A face of β-strands edged by loops is a demanding surface for a nanobody. This site mixes charged and polar side chains with nonpolar ones, and any polar group that a binder buries must give up its water and find another partner. The target is a DUF4177 domain-containing protein from Actinomycetota.

Target sequence: MTAWEYARLEYRSTGSFGTDKFMDWQAVFYYPGGAKNWGTDERFDDIKHLNRAGADGWQVYDRAALLVGQPQRLHMVTYSMKRPTA

Starting nanobody (VHH): DVQLVESGGGLVQPGGSLRLSCAASGFISSIYAMGWFRQAPGKEREFIGAIEVGVDPPYYAVSEKGRFTISRDNSKNTLYLQMNSLRPEDTAVYYCAAINSRLYLGFDPEYVDYWGQGTLVTVSS

Predicted starting complex, target first:
């Protein structure tokens, strides 16, 4: 019987004043030991963070997007992940 | 209800350092994230960086990396901004901000729940 542990990658826009609001993208990884800020990107680039999680054995099983504002814009993508514990 | 009080602003010479403090009081258990903005004369309020409760390390606007460090003392509910190698263009009113929304939308000023009064930093010879 496989036991699972779970994690979540939240990849969300952050405020930036000037000409390009919400241009920066912050990756925060939530795991059984806590949460880590995996950094801020100048443009949307989720693949490098997914590969980082994958290198540590995490497999994505669900993806959700949150849109906000008027007009609607993408604010956040959430990746639900699991890996075997033993 | 949450109150934020900034302190530590003042006059400093170019190349100098200054540490700003933001003391949070009131219903502080509801605070999800705290951060710093600044507003230079005639300019829009500019995001500097923030700490999300339980998340390490702090994050910064891409434009502000290198000279500023954000930290928080959880025992005192105080947010700090350490500013090094200050330049005249750093002259601004510096604001503390807090978010207590369950839906964290970043530090868009429209979604900031609480603002401090601001503390003036002047960098001049």
């Amino acid at each position: 019987m496989t036991a699972w542990e779970y994690a979540r990658l939240e990849y969300r826009s952050t405020g930036s004043f000037g000409t390009d609001k919400f241009m920066d993208w912050q990756a925060v990884f939530y795991y059984p030991g806590g949460a880590k800020n995996w950094g801020t990107d100048e443009r949307f680039d989720d693949i490098k963070h997914l590969n980082r999680a994958g290198a540590d054995g995490w497999q994505v099983y669900d993806r959700a997007a949150l849109l906000v504002g008027q007009p609607q814009r993408l604010h956040m993508v959430t990746y639900s992940m699991k890996r075997p514990t033993a | 209800d949450v109150q934020l009080v900034e302190s530590g602003g003042g006059l400093v010479q170019p190349g100098g350092s200054l540490r700003l403090s933001c003391a949070a009081s009131g219903f502080i258990s509801s605070i999800y994230a705290m951060g710093w903005f600044r507003q230079a004369p005639g300019k829009e309020r500019e995001f500097i960086g923030a700490i999300e409760v339980g998340v390490d390390p702090p994050y910064y606007a891409v434009s502000e990396k290198g000279r500023f460090t954000i930290s928080r003392d959880n025992s005192k509910n105080t947010l700090y901004l350490q500013m090094n190698s200050l330049r005249p263009e750093d002259t601004a009113v510096y604001y503390c901000a807090a978010i207590n929304s369950r839906l964290y939308l970043g530090f868009d000023p429209e979604y900031v729940d609480y603002w401090g009064q601001g503390t003036l930093v002047t960098v001049s010879s």

All structures and binding outcomes described here are computed predictions, not measurements. Numbering runs sequentially along each chain and follows no antibody scheme. Every change is made in the binder, and each variant is compared with the baseline, the best design so far. The first baseline is the starting nanobody, which cannot be placed confidently on the target.

The first variant changes glycine 54 to leucine and tyrosine 59 to glutamine, both in CDR2, and ranks lower. Neither design has a dependable pose, so contacts cannot explain the decline.

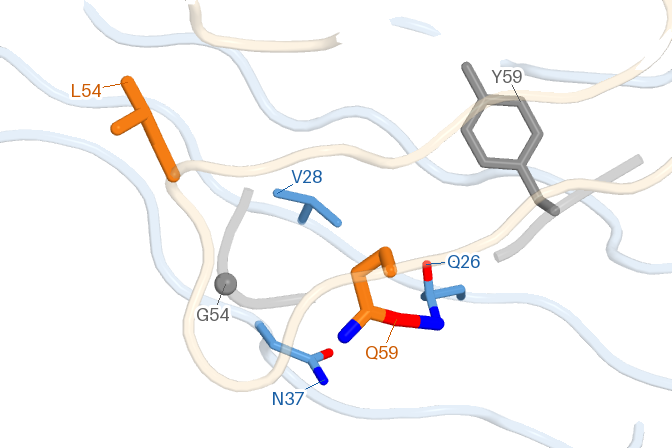
Glycine 54 to leucine and tyrosine 59 to glutamine, with the old binder laid onto the new pose, old side chains gray, new ones orange and target Gln26, Val28 and Asn37 blue. Dashes in these pictures mark polar contacts in a single prediction; the text goes by what most predictions agree on, which may be fewer bonds.

Changing aspartate 56 to glutamate and tyrosine 59 to phenylalanine in CDR2, with aspartate 108 to serine in CDR3, leaves predicted affinity about level. A pose does emerge: binder Glu56 pairs backbones with target Asn37, binder Phe59 rests against target Gln26 and Asn37, and binder Ser108 hydrogen-bonds to the backbone of target Gly15. These contacts bring no clear advantage, and the changes are not kept.

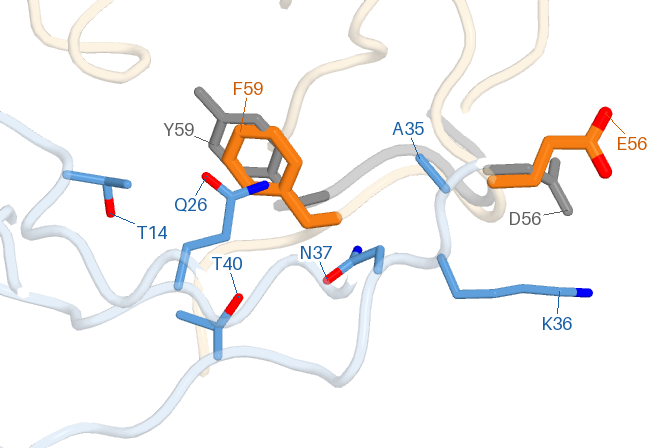
Tyrosine 59 to phenylalanine and aspartate 56 to glutamate, with target Gln26, Lys36 and Asn37.

With aspartate 56 changed to asparagine and CDR3 proline 109 to tyrosine, predicted affinity decreases. A charge and a backbone constraint are removed, but there is no reliable pose in which to interpret either.

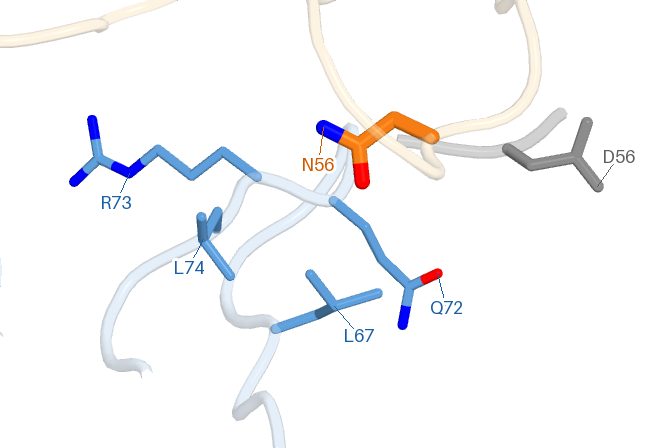
Aspartate 56 to asparagine, with the old binder overlaid on the new pose beside target Gln72, Arg73 and Leu74.

Valine 55 to isoleucine in CDR2, paired with tyrosine 104 to phenylalanine in CDR3, ranks lower. Both changes are conservative, and the binder's placement stays uncertain.

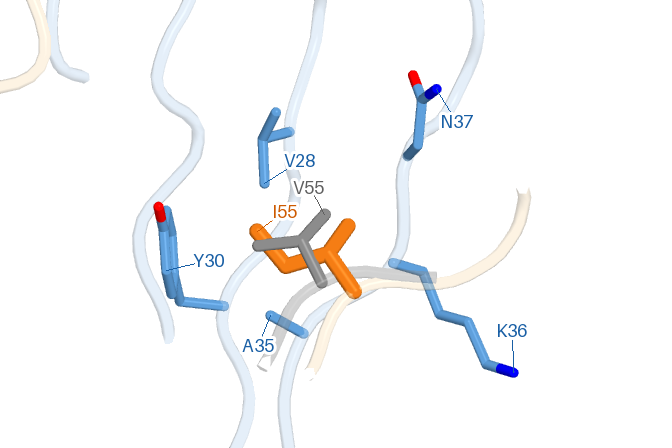
Valine 55 to isoleucine, with target Val28, Tyr30 and Lys36.

Another variant combines aspartate 56 to glutamate with leucine 103 to phenylalanine and tyrosine 104 to phenylalanine, and its rank is essentially unchanged. Binder Glu56 again bonds to the backbone of target Asn37. In CDR3, Phe104 lies against target Arg12, while Phe103 finds no consistent partner. The starting design remains the baseline.

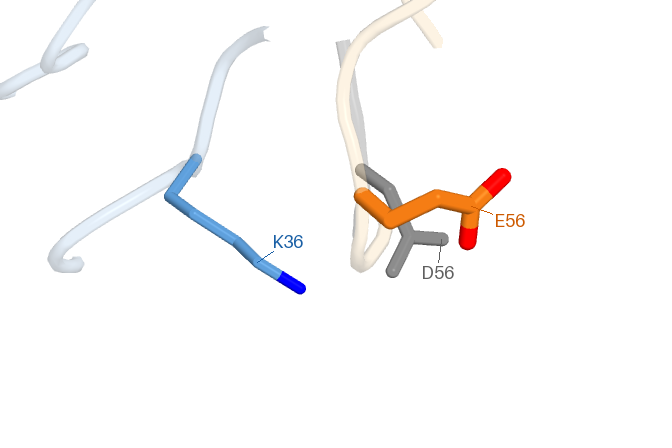
Aspartate 56 to glutamate, with target Lys36.

Changing tyrosine 59 to leucine and CDR3 phenylalanine 107 to glutamine decreases predicted affinity. Two aromatic rings are lost, although the complex is too uncertain to show whether either matters.

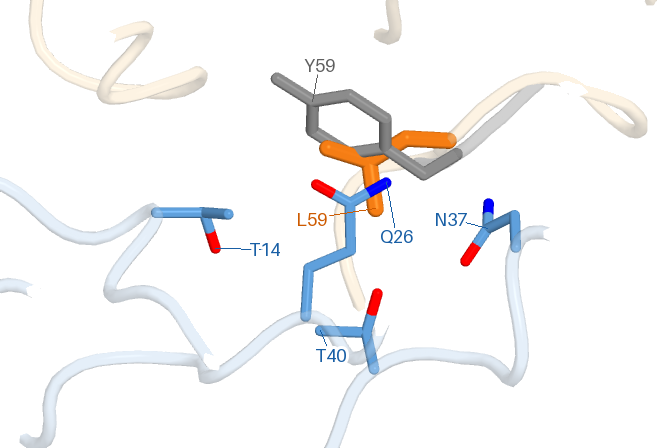
Tyrosine 59 to leucine, with target Thr14, Gln26 and Asn37.

A variant spanning all three CDRs, with tyrosine 32 to methionine, tyrosine 59 to glutamine and leucine 105 to asparagine, ranks lower. Again, no trustworthy contacts are available to explain why.

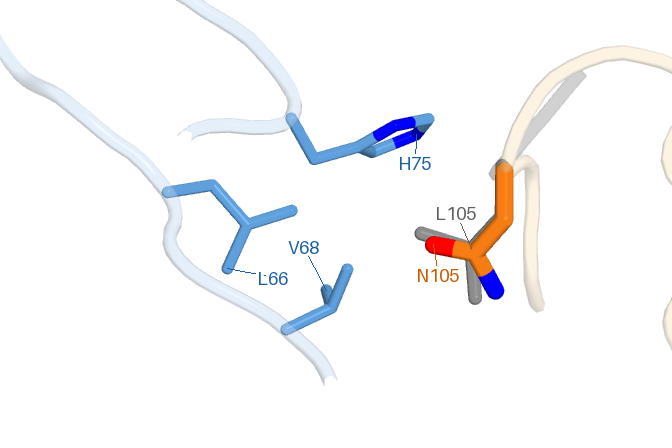
Leucine 105 to asparagine, with target Leu66, Val68 and His75.

Aspartate 56 to leucine, together with glycine 106 to glutamate in CDR3, ranks below the baseline. The pose remains unresolved, as does the cause.

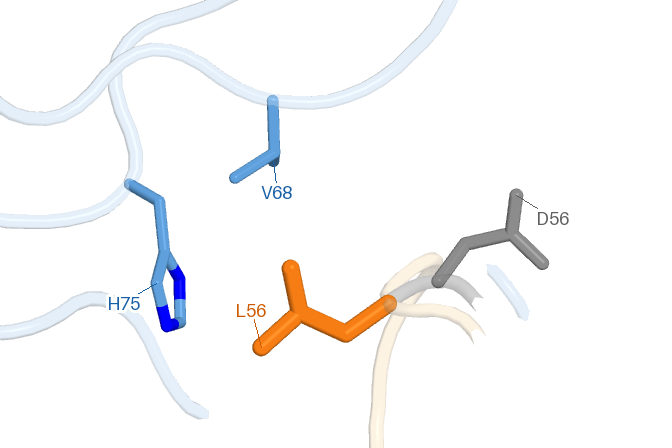
Aspartate 56 to leucine, with the old binder overlaid on the new pose beside target Val68 and His75.

When CDR3 changes from aspartate 108 to isoleucine and from proline 109 to valine, predicted affinity increases. The binder now adopts a defined pose, with its Ile108 nestled against target Thr14, Gly15, Phe17 and His75. Binder Val109 touches target Ser16 and forms a backbone hydrogen bond with target Gly15. A branched hydrocarbon is plausibly easier to bury here than a carboxylate, although this variant does not separate the two changes. Both enter the baseline.

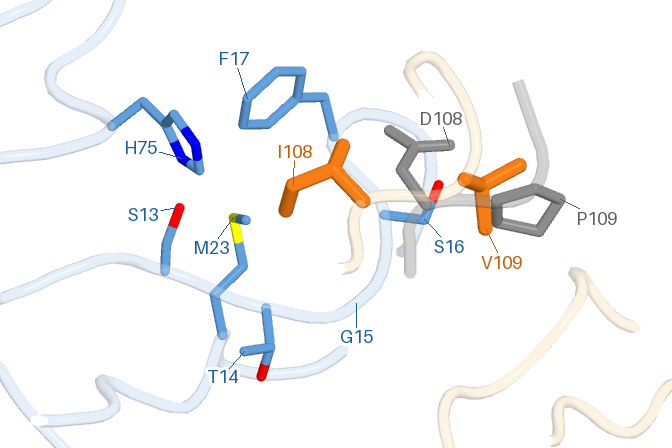
Aspartate 108 to isoleucine and proline 109 to valine, with target Thr14, Gly15, Ser16, Phe17 and His75.

On this new baseline, tyrosine 59 to alanine with CDR3 tyrosine 111 to histidine ranks lower. Binder Tyr59 both packs against and hydrogen-bonds to target Gln26, which alanine scarcely reaches. Binder Tyr111 covers target Phe17 and Val68, whereas histidine holds no steady contact. The pose also shifts and exchanges contacts elsewhere, so lost aromatic packing may be only part of the explanation.

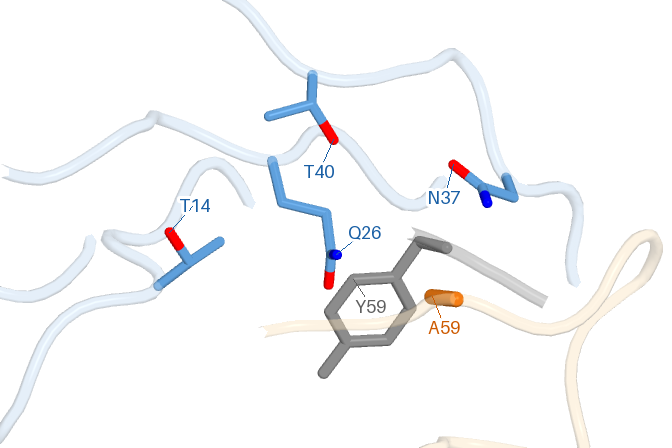
Tyrosine 59 to alanine, with target Gln26 and Asn37.

Changing CDR2 proline 57 to leucine, along with leucine 105 to tyrosine and tyrosine 111 to methionine, decreases predicted affinity. In the baseline, binder Pro57 and Leu105 make backbone hydrogen bonds to target Asn37 and His75, respectively, and the leucine also meets target Leu66. The variant has no reliable pose, perhaps because these supports and the tyrosine contact with target Phe17 are disturbed together.

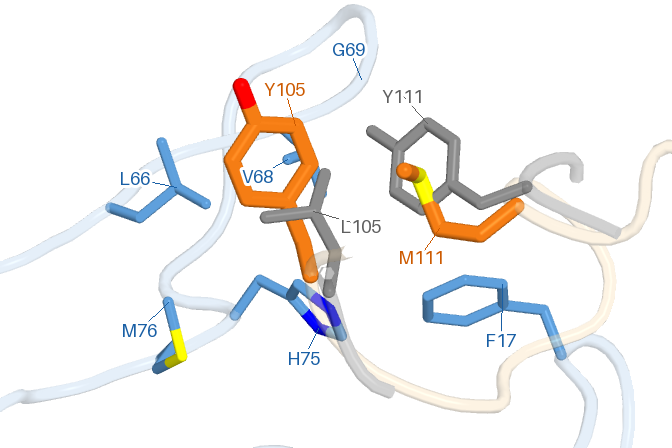
Leucine 105 to tyrosine and tyrosine 111 to methionine, with target Phe17, Leu66, Val68 and His75.

The variant carrying glycine 106 to tryptophan and phenylalanine 107 to aspartate ranks far lower. Beforehand, binder Gly106 only grazes target Arg12, and binder Phe107 pairs backbones with target Gly15; afterwards, the binder cannot be confidently placed. Added bulk, added charge or lost glycine flexibility could each upset this stretch of CDR3.

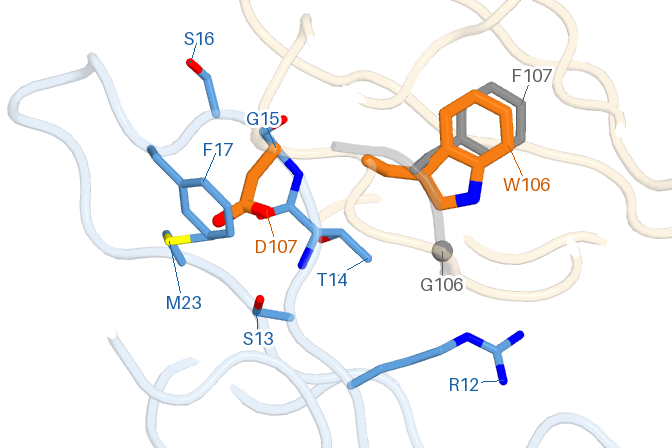
Glycine 106 to tryptophan and phenylalanine 107 to aspartate, overlaid on the earlier pose with target Arg12, Thr14 and Gly15.

Combining aspartate 56 to glutamate, tyrosine 59 to phenylalanine and tyrosine 104 to phenylalanine increases predicted affinity. Binder residue 56 gives up a salt bridge to target Lys36 but keeps its backbone bond to target Asn37. Binder Phe59 loses the hydrogen bond to target Gln26 and instead packs across target Gln26, Val28 and Asn37, while binder Phe104 stays against target Arg12. Elsewhere, binder Glu52 gains a hydrogen bond to target Tyr30, and binder Pro57 and Phe107 gain packing. Broader packing may outweigh the lost polar interactions. All three changes are carried forward; each appears in earlier variants that bring no gain, which suggests that context matters.

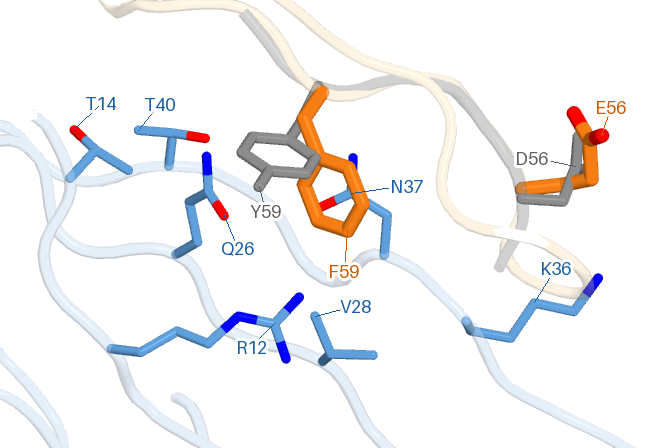
Tyrosine 59 to phenylalanine and aspartate 56 to glutamate, with target Gln26, Val28, Lys36 and Asn37.

Isoleucine 108 to serine with aspartate 113 to asparagine, both in CDR3, ranks lower. Serine offers a hydrogen bond to the backbone of target Gly15 in place of isoleucine's packing against that loop and target His75, and its binder neighbours Phe107 and Val109 lose packing too. Binder residue 113 has no steady contact in either form, making lost packing the likelier, though unproven, cause.

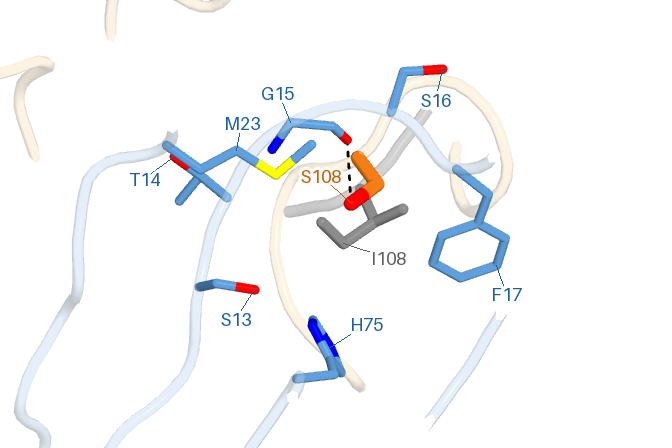
Isoleucine 108 to serine, with target Thr14, Gly15, Phe17 and His75.

With phenylalanine 59 changed to leucine and tyrosine 111 to arginine, predicted affinity decreases. Leucine retains target Gln26 but loses target Val28 and Asn37, and arginine merely brushes target Phe17, against which the tyrosine ring rests in the baseline. Both positions appear to benefit from a broad aromatic face.

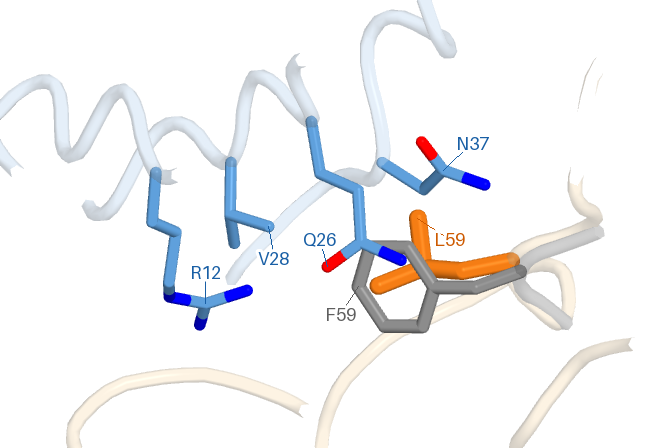
Phenylalanine 59 to leucine, with target Gln26, Val28 and Asn37.

A variant with phenylalanine 59 to tyrosine, phenylalanine 107 to tyrosine and isoleucine 108 to aspartate ranks lower. Binder Asp108 abandons the isoleucine's contacts for target Ser16, the backbone bond of binder residue 107 moves from target Gly15 to Thr14, and binder Tyr59 exchanges target Val28 and Asn37 for Thr14. The pose shifts and sheds framework contacts, possibly to accommodate the new polar groups.

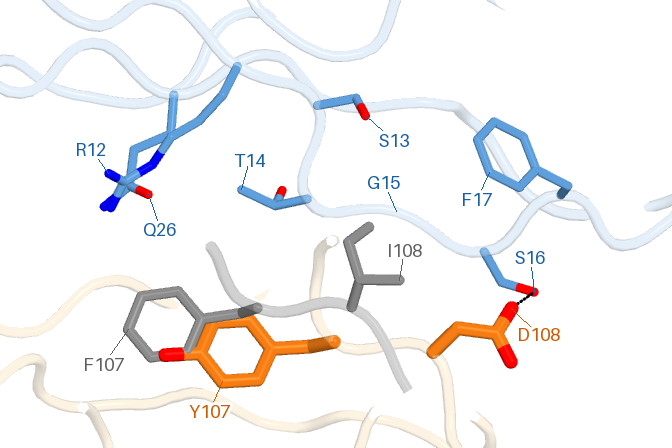
Isoleucine 108 to aspartate and phenylalanine 107 to tyrosine, with target Thr14, Gly15 and Ser16.

Changing glycine 54 to glutamate and isoleucine 108 to aspartate decreases predicted affinity sharply. One carboxylate replaces a glycine that skims target Ala35, the other replaces the hydrocarbon beside target Phe17 and His75, and no dependable pose survives. The cost of burying charge is a plausible reason at either position.

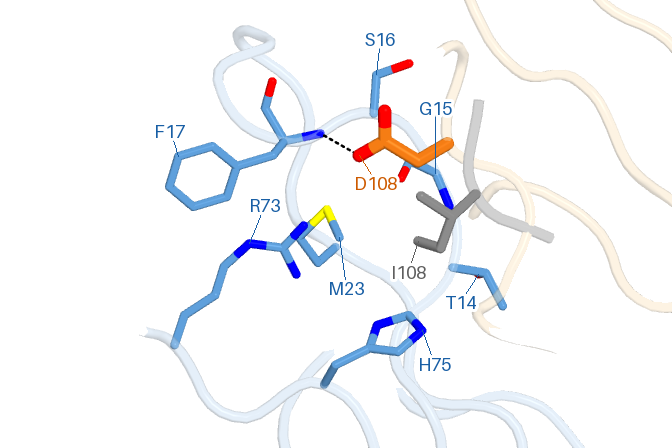
Isoleucine 108 to aspartate, with target Gly15, Phe17 and His75.

Valine 53 to lysine in CDR2, with valine 109 to proline, ranks far higher and becomes the baseline. Binder residue 53 has no steady target contact before or after. The restored Pro109 still meets target Ser16, but binder residues 107 and 109 lose their backbone bonds to target Gly15, and binder Phe107 leaves target Gln26. Meanwhile, framework Glu44 and Glu46 gain packing against target Phe22. Proline may stiffen CDR3 and lysine alters the net charge, but the contacts do not explain so large a gain, and neither change can be credited alone.

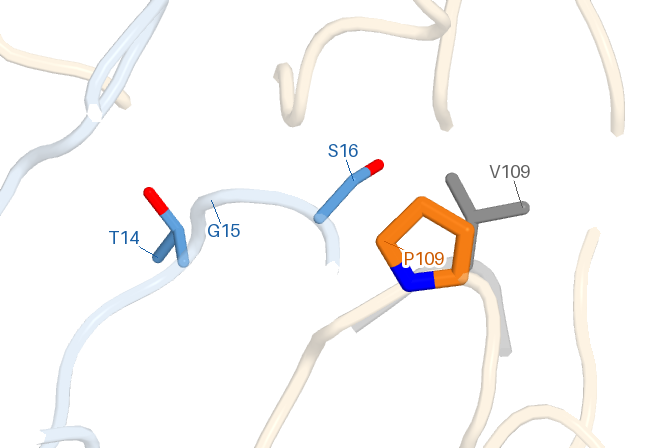
Valine 109 to proline, with target Thr14, Gly15 and Ser16.

This design is the best overall, ranking far above the start with a confidently predicted interface. It retains Lys53, Glu56, Phe59, Phe104 and Ile108 as its changes.

Final nanobody: DVQLVESGGGLVQPGGSLRLSCAASGFISSIYAMGWFRQAPGKEREFIGAIEKGVEPPFYAVSEKGRFTISRDNSKNTLYLQMNSLRPEDTAVYYCAAINSRLFLGFIPEYVDYWGQGTLVTVSS

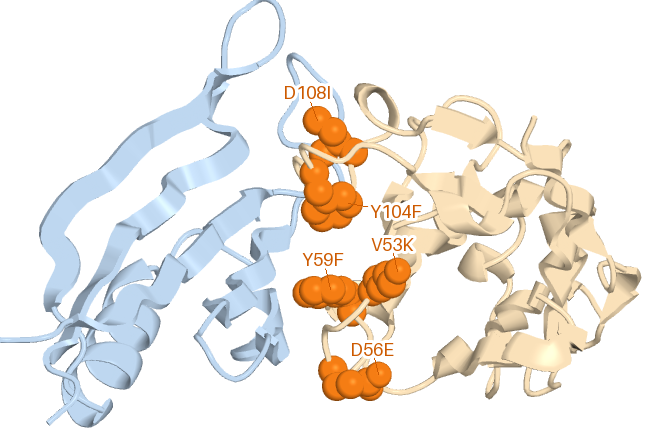
The final complex, with the target pale blue, the binder pale orange and side chains that differ from the start as orange spheres.

The predictions favor a binder that engages this target through CDR2, CDR3 and the framework. In CDR3, they favor a branched hydrophobic residue at 108 against the target's Thr14 to Phe17 loop and His75, with tyrosine at 111 beside target Phe17. The best design also sets Phe104 against target Arg12, Leu105 against target Leu66 and Met76, and Pro109 and Glu110 against target Ser16.

In CDR2, the favored arrangement places phenylalanine at 59 across target Gln26, Val28 and Asn37, bonds the backbone of residues 56 to 58 to target Asn37, and pairs Glu52 with target Arg12 and Tyr30. Framework residues 43, 44 and 46 meet target Phe22, and framework Val62 bonds to target Asp24. Binder Lys53 is best retained together with Pro109.

Because every variant carries several changes, these preferences remain inferences. The predictions argue against polar or acidic residues at binder position 108, nonaromatic residues at 59, replacement of Tyr111, and large or charged side chains in place of Gly54 and Gly106.